A binder to this site on a DsrE family protein from Pseudomonadota faces a mixed chemical problem. The surface combines a largely aliphatic helix, a strand with backbone groups available for hydrogen bonding, and loops bearing an arginine and a methionine. All structures and binding effects described here are computed, and none is measured.

Target sequence: MGTAKTLVVLGRHDHTEAMRVAAGLTIFGHAVRLILMGGPVADTPENAVQAESLELADVEPETTVPDQGLPYLDTAALAAALATAEAVISL

Starting binder, a nanobody (VHH): QVQLQESGGGLEQPGGSLRLSCATSGVSFDINAIGWYRQAPGKQRELVATFISGEPPDYADFVEGRFTISRDNAKNTVYLQMNGLRPEDTAVYYCHALIKREGTVIARNYWGQGTQVTVSS

Modelled complex:
């Protein structure tokens, strides 16, 4: 296994896909931050499946929405995470 | 090819004003973030002001209401209006953008070459 890269998966429009991709990249050995923005994650069966995949991959999502029971990123923290990432997958 | 071009830097007196511009070119694109960073000699680069798509503009605490970021989407240009300049604002100011090209999910970071702002009595 070569040097792991820090990747950001940014869920702007498609939270379901962002969660799925983040779990998959982590299983492949990448260091992944999953950041969900644009609103709370909808309570759907599809999102519940992806939340389980994230738990299995040991990925804790971060959010720009306060009071969601997840680590919160204010705008400055979000900007820093994006500007210093080795790559950003924007979904 | 994406290019960011800063302009508007220069020498100013304390209390003076400058307006920085950053023109983006070469993109067919979704700008995920765009803004301004600065780096003074011997210091690390630090955020000044940013637009992140879907969020209101945000400013570093040291700005203290003196600077305003704005955009002109028709010209693909972002501005930093700097009022009440202080000697500690002396730095190279860099435009930054996180840009996703059409047809991809990958967004990439782009940096301008920087424009010098010097504030001295």
């Amino acid at each position: 296994m070569g040097t792991a890269k820090t990747l950001v998966v940014l869920g702007r429009h498609d939270h379901t896909e962002a969660m799925r991709v983040a779990a998959g990249l982590t299983i492949f050995g990448h260091a992944v931050r999953l950041i969900l923005m644009g609103g709370p994650v909808a309570d759907t069966p599809e999102n519940a499946v992806q939340a389980e995949s994230l738990e299995l991959a040991d990925v804790e999502p971060e959010t720009t929405v306060p009071d969601q029971g997840l680590p919160y990123l204010d705008t400055a923290a979000l900007a820093a995470a994006l500007a210093t990432a080795e790559a950003v997958i924007s979904l | 090819q994406v290019q960011l071009q800063e302009s508007g830097g220069g020498l100013e007196q304390p209390g003076g004003s400058l307006r920085l511009s950053c023109a983006t070119s070469g993109v067919s694109f979704d700008i995920n973030a765009i803004g301004w960073y600065r780096q003074a000699p011997g210091k690390q680069r630090e955020l000044v002001a940013t637009f992140i798509s879907g969020e209101p503009p945000d400013y570093a605490d040291f700005v203290e209401g003196r600077f305003t970021i704005s955009r002109d989407n028709a010209k693909n240009t972002v501005y930093l209006q700097m009022n009440g300049l202080r000697p500690e604002d002396t730095a190279v100011y860099y435009c930054h953008a996180l840009i996703k090209r059409e047809g991809t999910v990958i967004a990439r970071n782009y940096w301008g070459q920087g424009t010098q702002v010097t504030v001295s009595s």

Numbering is sequential along each chain and follows no antibody scheme. Each mutant is compared with the parent, the best design up to that point.

## Mutant 1: N32D+L98F

Think of N32D+L98F as a large downgrade to predicted binding. In the parent, CDR1 Asn32 hydrogen-bonds to target Arg12 and Ser90, while CDR3 Leu98 rests against target Leu82 and Val88. The mutant cannot be placed on the target with confidence, so its contacts offer no explanation and neither replacement can be singled out. The parent is retained.

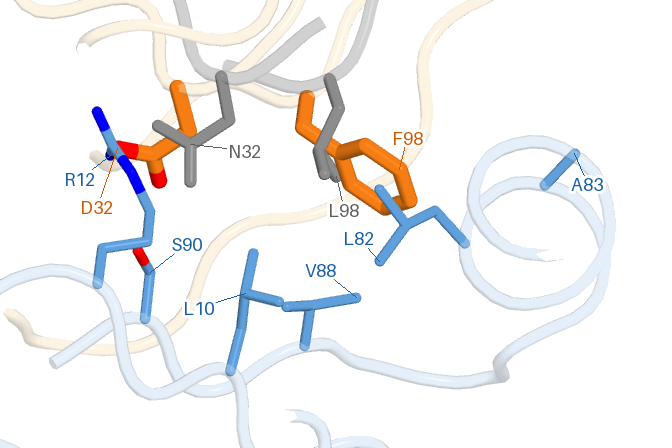
N32D+L98F near target Arg12, Leu82, Val88 and Ser90, with old side chains gray, new ones orange and target residues blue. Dashes in these pictures mark polar contacts in a single prediction; only those that persist from model to model count as bonds in the text.

## Mutant 2: D58Y

When it comes to D58Y, predicted binding gets better. Asp58 in CDR2 touches target Thr75, whereas tyrosine also covers Ala76. A broad, uncharged ring probably suits this helical surface better than a carboxylate, which is costly to strip of water. In CDR3, Asn109 gains a hydrogen bond to the backbone of target Ala85, and Ala107 loses its packing against target Val88. The mutant becomes the parent.

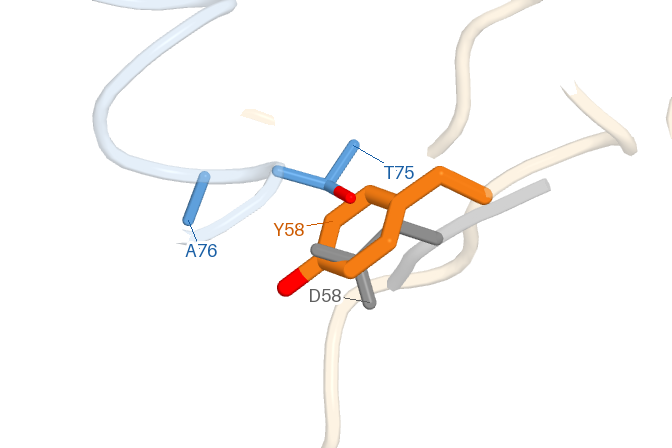
D58Y beside target Thr75 and Ala76.

## Mutant 3: E55L+R108F

Within the binder, E55L+R108F increases predicted affinity. Leu55 in CDR2 keeps the glutamate's contact with target Met37, now pairing two nonpolar side chains. In CDR3, Arg108 only grazes target Glu86 and Ala87, while phenylalanine lies against Ala87. Target Arg12 loses both its salt bridge to binder Asp30 and its unfavorable proximity to binder Lys100. Better hydrophobic matching plausibly helps, although the contributions are not separable. Both replacements are carried forward.

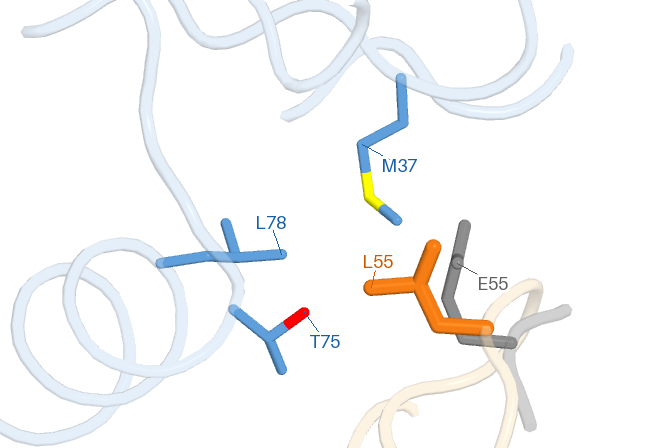
E55L with target Met37, Thr75 and Leu78.

## Mutant 4: I34T

The predicted affinity conferred by I34T roughly equals that of the parent. Neither side chain at this CDR1 position makes lasting contact with the target. Binder Asn32 loses its hydrogen bond to target Arg12, and binder His96 its contact with target Ala83, apparently at little net cost. Ile34 stays.

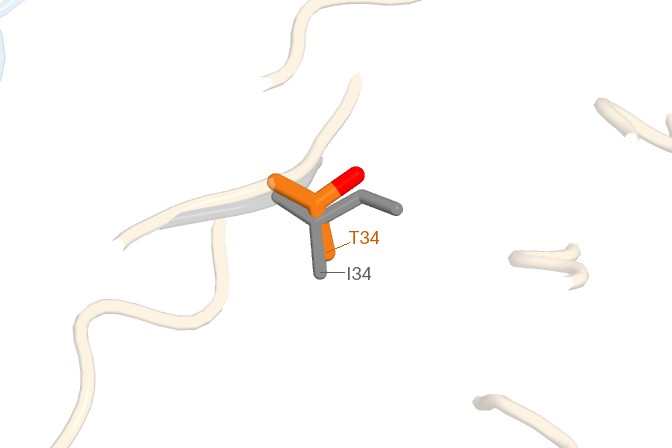
I34T, with no target residue close enough to be drawn.

## Mutant 5: N32L+S53E

N32L+S53E yields a predicted gain in affinity. Leu32 gives up the asparagine's hydrogen bonds to target Arg12 and Ser90 and only brushes those residues. In CDR2, the hydrogen bond from Ser53 to target Arg12 gives way to packing by Glu53. An acid near arginine may be electrostatically favorable, but no salt bridge is modelled, and the contacts do not fully explain the gain. The pair enters the parent.

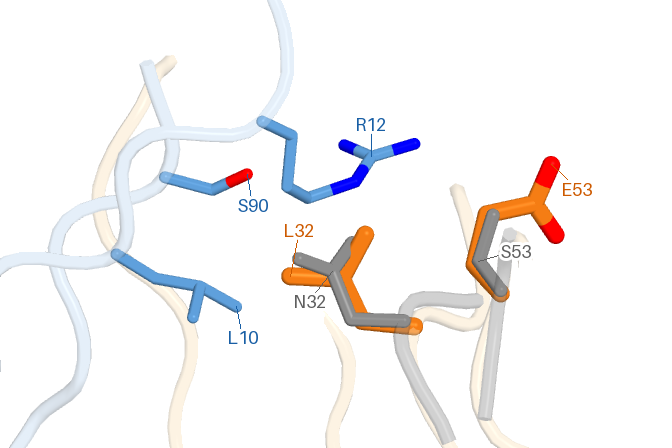
N32L+S53E near target Leu10, Arg12 and Ser90.

## Mutant 6: A107T

Carrying A107T, the binder is greatly impaired in predicted binding relative to the parent. Thr107 keeps the main-chain hydrogen bond to target Val88 and adds both packing and a side-chain hydrogen bond there. However, binder Phe108 leaves target Ala87, and binder Asn109 loses its bond to the backbone of target Ala83. The larger side chain probably disturbs how the rest of CDR3 sits. Ala107 is kept.

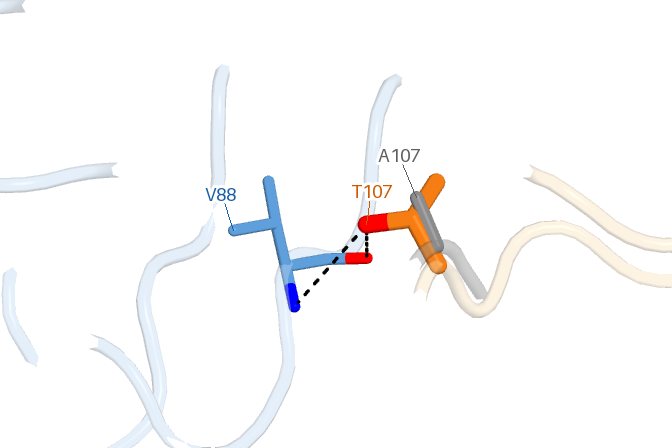
A107T beside target Val88.

## Mutant 7: I52M+A107V

Think of I52M+A107V as a steep downgrade in modelled affinity. Met52 in CDR2 meets target Leu78, Ala79 and Leu82 as isoleucine does, and Val107 adds packing to the backbone bond with target Val88. The binder nevertheless shifts. Its Asp30 gains a salt bridge to target Arg12, and its Leu32 reaches target Arg12 and Met37. Meanwhile, binder Leu55, His96 and Leu98 separate from target Met37, Ala83 and Val88, respectively. Crowding at 107 would fit the threonine result, though Met52 may contribute. Neither replacement is adopted.

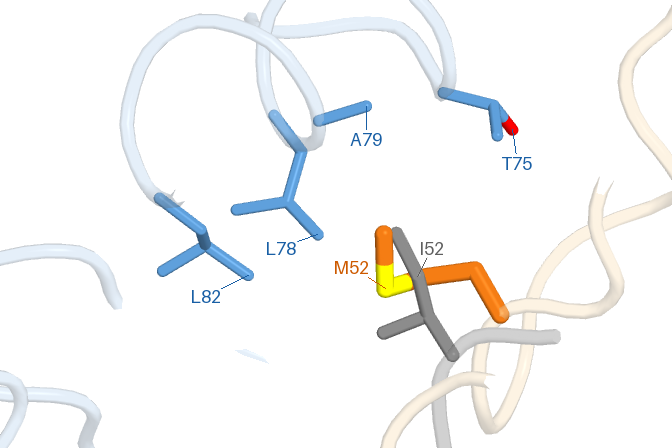
I52M with target Thr75, Leu78, Ala79 and Leu82.

## Mutant 8: V105A+I106T

With V105A+I106T, predicted binding stays about where it was. Ala105 in CDR3 loses the valine's contacts with target Ile89 and Leu91 but preserves the main-chain hydrogen bond to target Ser90. Thr106, like isoleucine, only skims target Ala87 through Ile89. This stretch appears to depend more on its backbone than on its side chains. The parent stands.

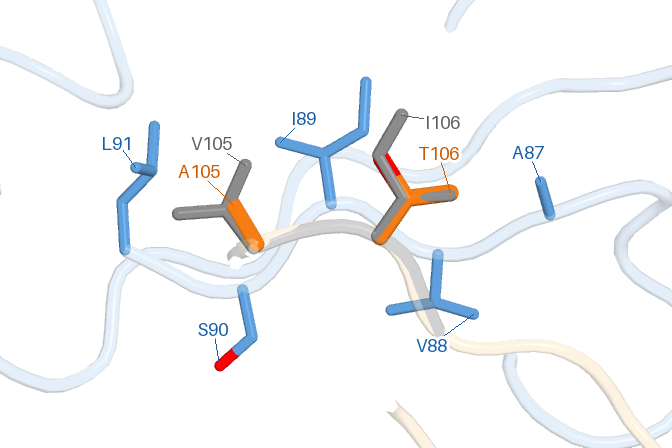
V105A+I106T along target Ala87 through Leu91.

## Mutant 9: V105D+I106L

The V105D+I106L change leaves the binder's predicted affinity essentially unaltered. Asp105 retains the backbone bond to target Ser90 and the contact with Leu91, while Leu106 takes over the contact with target Ile89. Tolerance of a charge suggests that position 105 remains partly exposed to water. The pair is not carried forward.

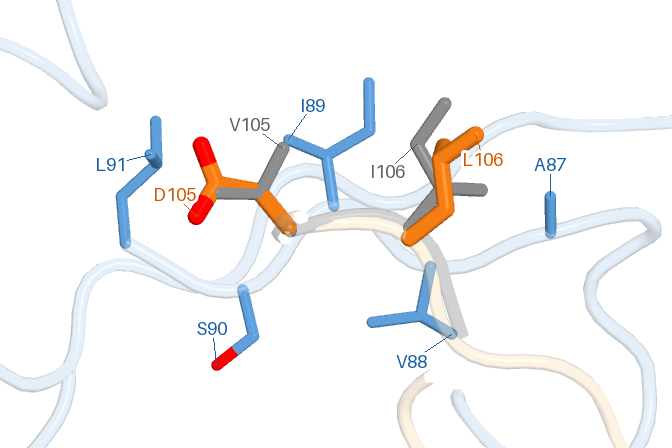
V105D+I106L along target Ala87 through Leu91.

## Mutant 10: L32A+H96R

The predicted affinity conferred by L32A+H96R trails the parent's by a wide margin. Ala32 loses the leucine's marginal contacts with target Arg12 and Ser90. In CDR3, Arg96 keeps the histidine's contact with target Ala83 and also engages target Leu82 through packing and a hydrogen bond to its backbone. Partly burying a charge on a nonpolar helix may outweigh these additions, but Ala32 could share the cost. Both are discarded.

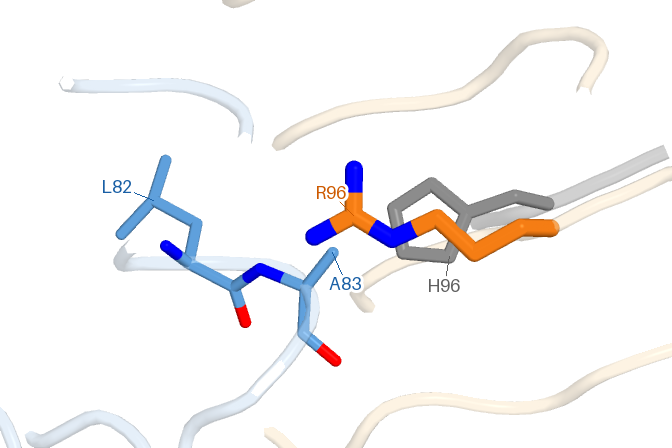
H96R beside target Leu82 and Ala83.

## Mutant 11: A107W+N109G

A107W+N109G brings a large predicted loss of affinity. Trp107 keeps the backbone bond to target Val88 and leans on Ser90. Gly109 forfeits the asparagine's hydrogen bonds to the carbonyls of target Leu82, Ala83 and Ala85, together with its packing on Ala83. Binder Val105 also leaves target Ile89, although binder Leu32 and Tyr37 now meet target Arg12 and Ala83, respectively. Bulk at 107 and the missing amide are both plausible causes. The parent is retained.

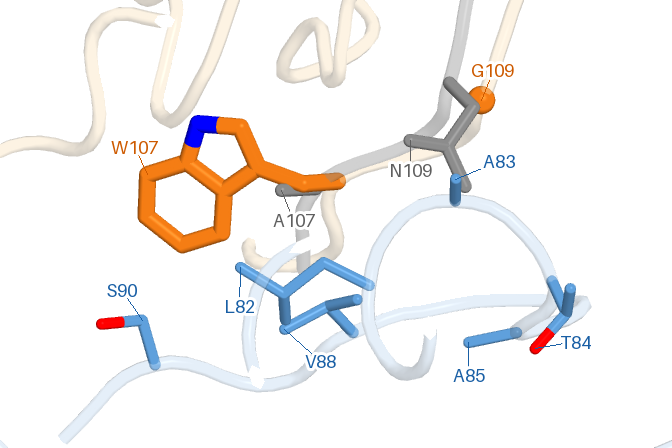
A107W+N109G near target Leu82 through Ala85, Val88 and Ser90.

## Mutant 12: I106M+N109Y

Carrying I106M+N109Y, the binder is predicted to be much weaker than the parent. Met106 makes fuller contact with target Ile89. Tyr109 lies against target Leu82 and Ala83 and bonds to their backbone, but misses Ala85. Binder Ile52, His96 and Phe108 lose target Leu82, Ala83 and Ala87, respectively, while CDR2 picks up target Thr64 and Thr75. The ring may be too large for the end of the helix, although its effect is not isolated. Neither replacement is kept.

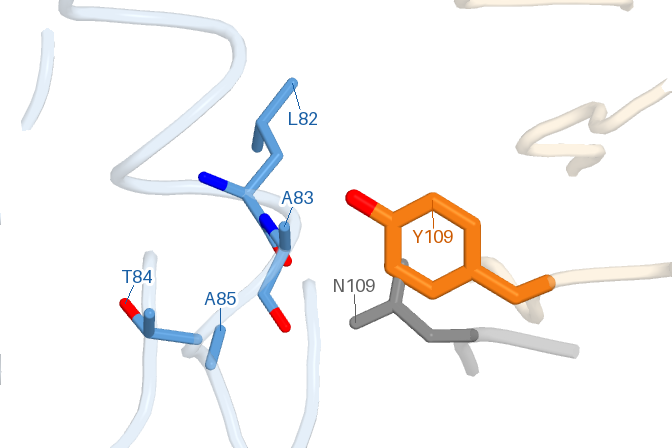
N109Y beside target Leu82 through Ala85.

## Mutant 13: L55G+Y58D

Think of L55G+Y58D as a downgrade to expected binding. Gly55 has no side chain to meet target Met37, and Asp58 touches target Thr75 without reaching Ala76. The reversion at 58 undoes a replacement that is favorable by itself, so it probably explains at least part of the decline. Leu55 and Tyr58 remain.

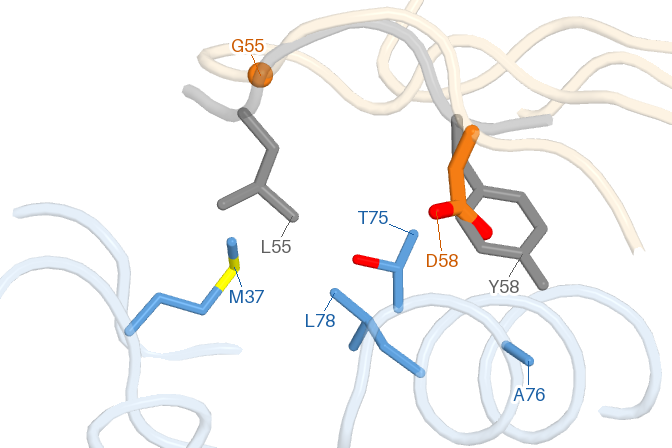
L55G+Y58D with target Met37, Thr75, Ala76 and Leu78.

## Mutant 14: L32R+V105I

When it comes to L32R+V105I, modelled binding gets worse. Arg32 puts a positive charge near target Arg12, which leucine scarcely touches. Ile105 holds the backbone bond to target Ser90 and the contact with Ile89, but loses Leu91. Given the tolerance seen at 105, charge repulsion is the likelier cause. The parent is unchanged.

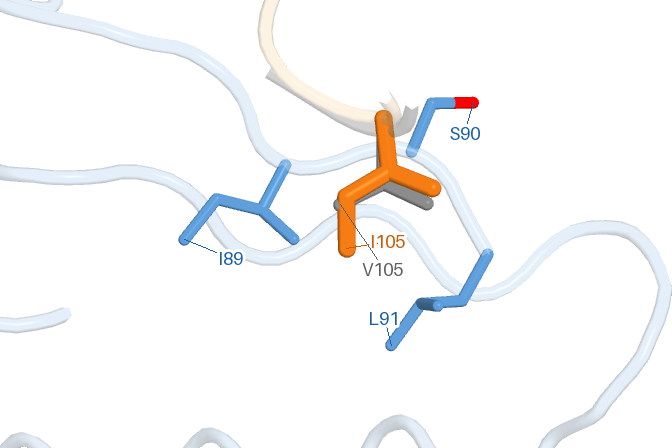
V105I beside target Ile89, Ser90 and Leu91.

## Mutant 15: T50L+Y58E

Within the binder, T50L+Y58E decreases predicted affinity. Leu50 in CDR2 settles against target Ala79, which threonine hardly reaches. Glu58, like aspartate, contacts target Thr75 but not Ala76. Exchanging the ring for an acid probably accounts for the loss, though the effect of Leu50 alone is unknown. The pair is dropped.

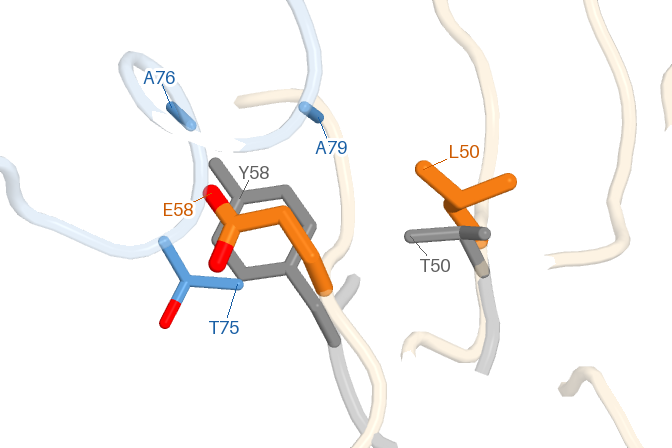
T50L+Y58E near target Thr75, Ala76 and Ala79.

## Mutant 16: I106V+N109T

The affinity computed for I106V+N109T trails that of the parent. Val106 stays as peripheral to the target strand as isoleucine. Thr109 bonds to the backbone of target Leu82 but loses Ala83 and Ala85, suggesting that a short hydroxyl side chain cannot stand in for the amide. The parent stands.

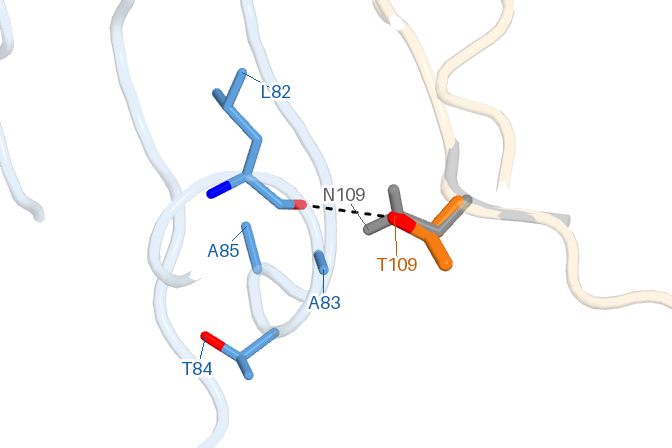
N109T beside target Leu82 through Ala85.

## Mutant 17: L55P+N109Q

L55P+N109Q results in a large predicted drop in affinity. Pro55 loses target Met37 and may constrain CDR2, where Ile52 separates from target Leu82. Gln109 still bonds to the backbone of target Leu82 and Ala85 and touches Ala83, but no longer hydrogen-bonds to it. The longer amide may fit less well, although either replacement could dominate. Neither is adopted.

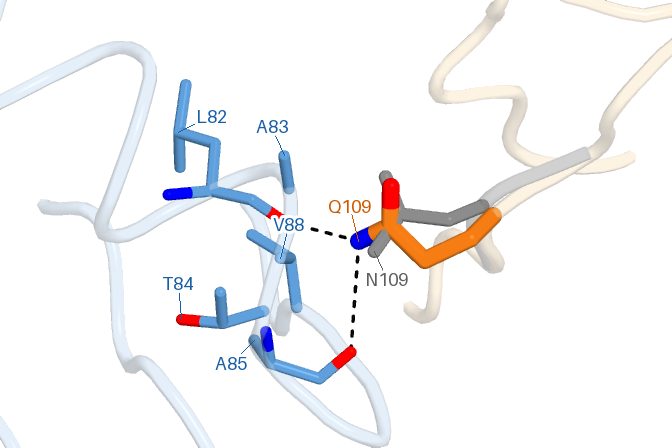
N109Q near target Leu82 through Ala85 and Val88.

## Mutant 18: Y58F

Carrying Y58F, the binder is essentially unchanged in predicted binding. Phenylalanine covers target Thr75 and Ala76 just as tyrosine does, implying that the ring matters and the hydroxyl is dispensable. Tyr58 is retained.

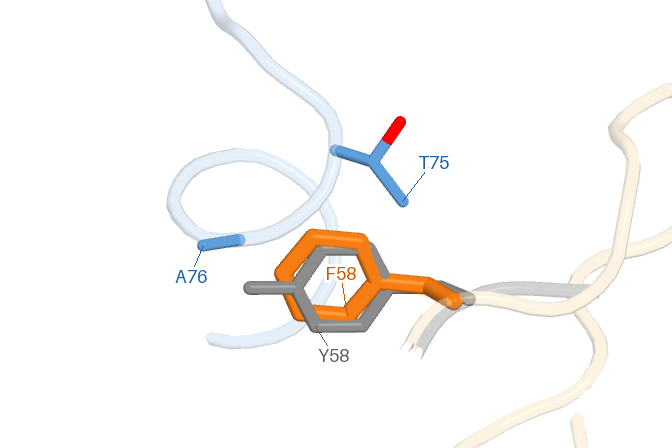
Y58F beside target Thr75 and Ala76.

## Best design and requirements of the site

The best design is mutant 5, which carries N32L+S53E+E55L+D58Y+R108F. Its modelled interface is confident, and it is predicted to bind far better than the starting nanobody.

Final sequence: QVQLQESGGGLEQPGGSLRLSCATSGVSFDILAIGWYRQAPGKQRELVATFIEGLPPYYADFVEGRFTISRDNAKNTVYLQMNGLRPEDTAVYYCHALIKREGTVIAFNYWGQGTQVTVSS

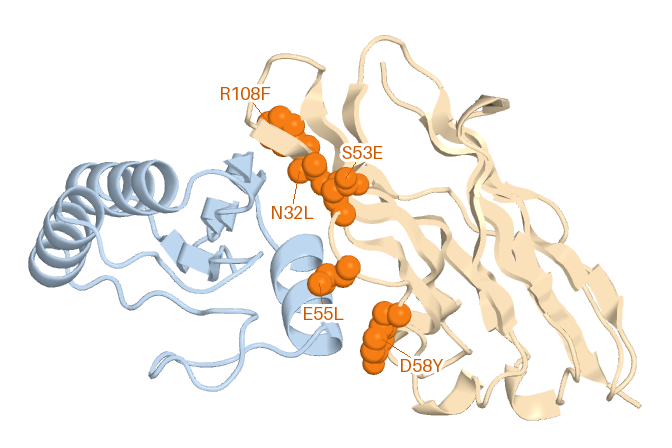
The whole final complex, with the target pale blue, the binder pale orange and side chains that differ from the start as orange spheres.

Across the target helix, the predictions favor an aromatic ring at binder position 58 over target Thr75 and Ala76. Binder Ile52, His96 and Leu98 supply further packing from target Leu78 to Val88, although none is varied alone. Nonpolar Leu55 and Phe108 are favored as a pair against target Met37 and Ala87, as are Leu32 and Glu53 near target Arg12.

Along the target strand, the predictions favor main-chain pairing of binder positions 105 and 107 with target Ser90 and Val88. Side chains at 105 and 106 have some latitude, but 107 appears to need a residue as small as alanine. Asparagine at binder position 109 seems best matched to the carbonyls at the end of the target helix: every mutant replacing it fares worse, though always with a second replacement.

The predictions argue against bulk at binder position 107 and acids at 58, and more tentatively against arginine at 32 or 96 and glycine or proline at 55. They also disfavor new local contacts that come at the expense of the neighboring ones that seat CDR3.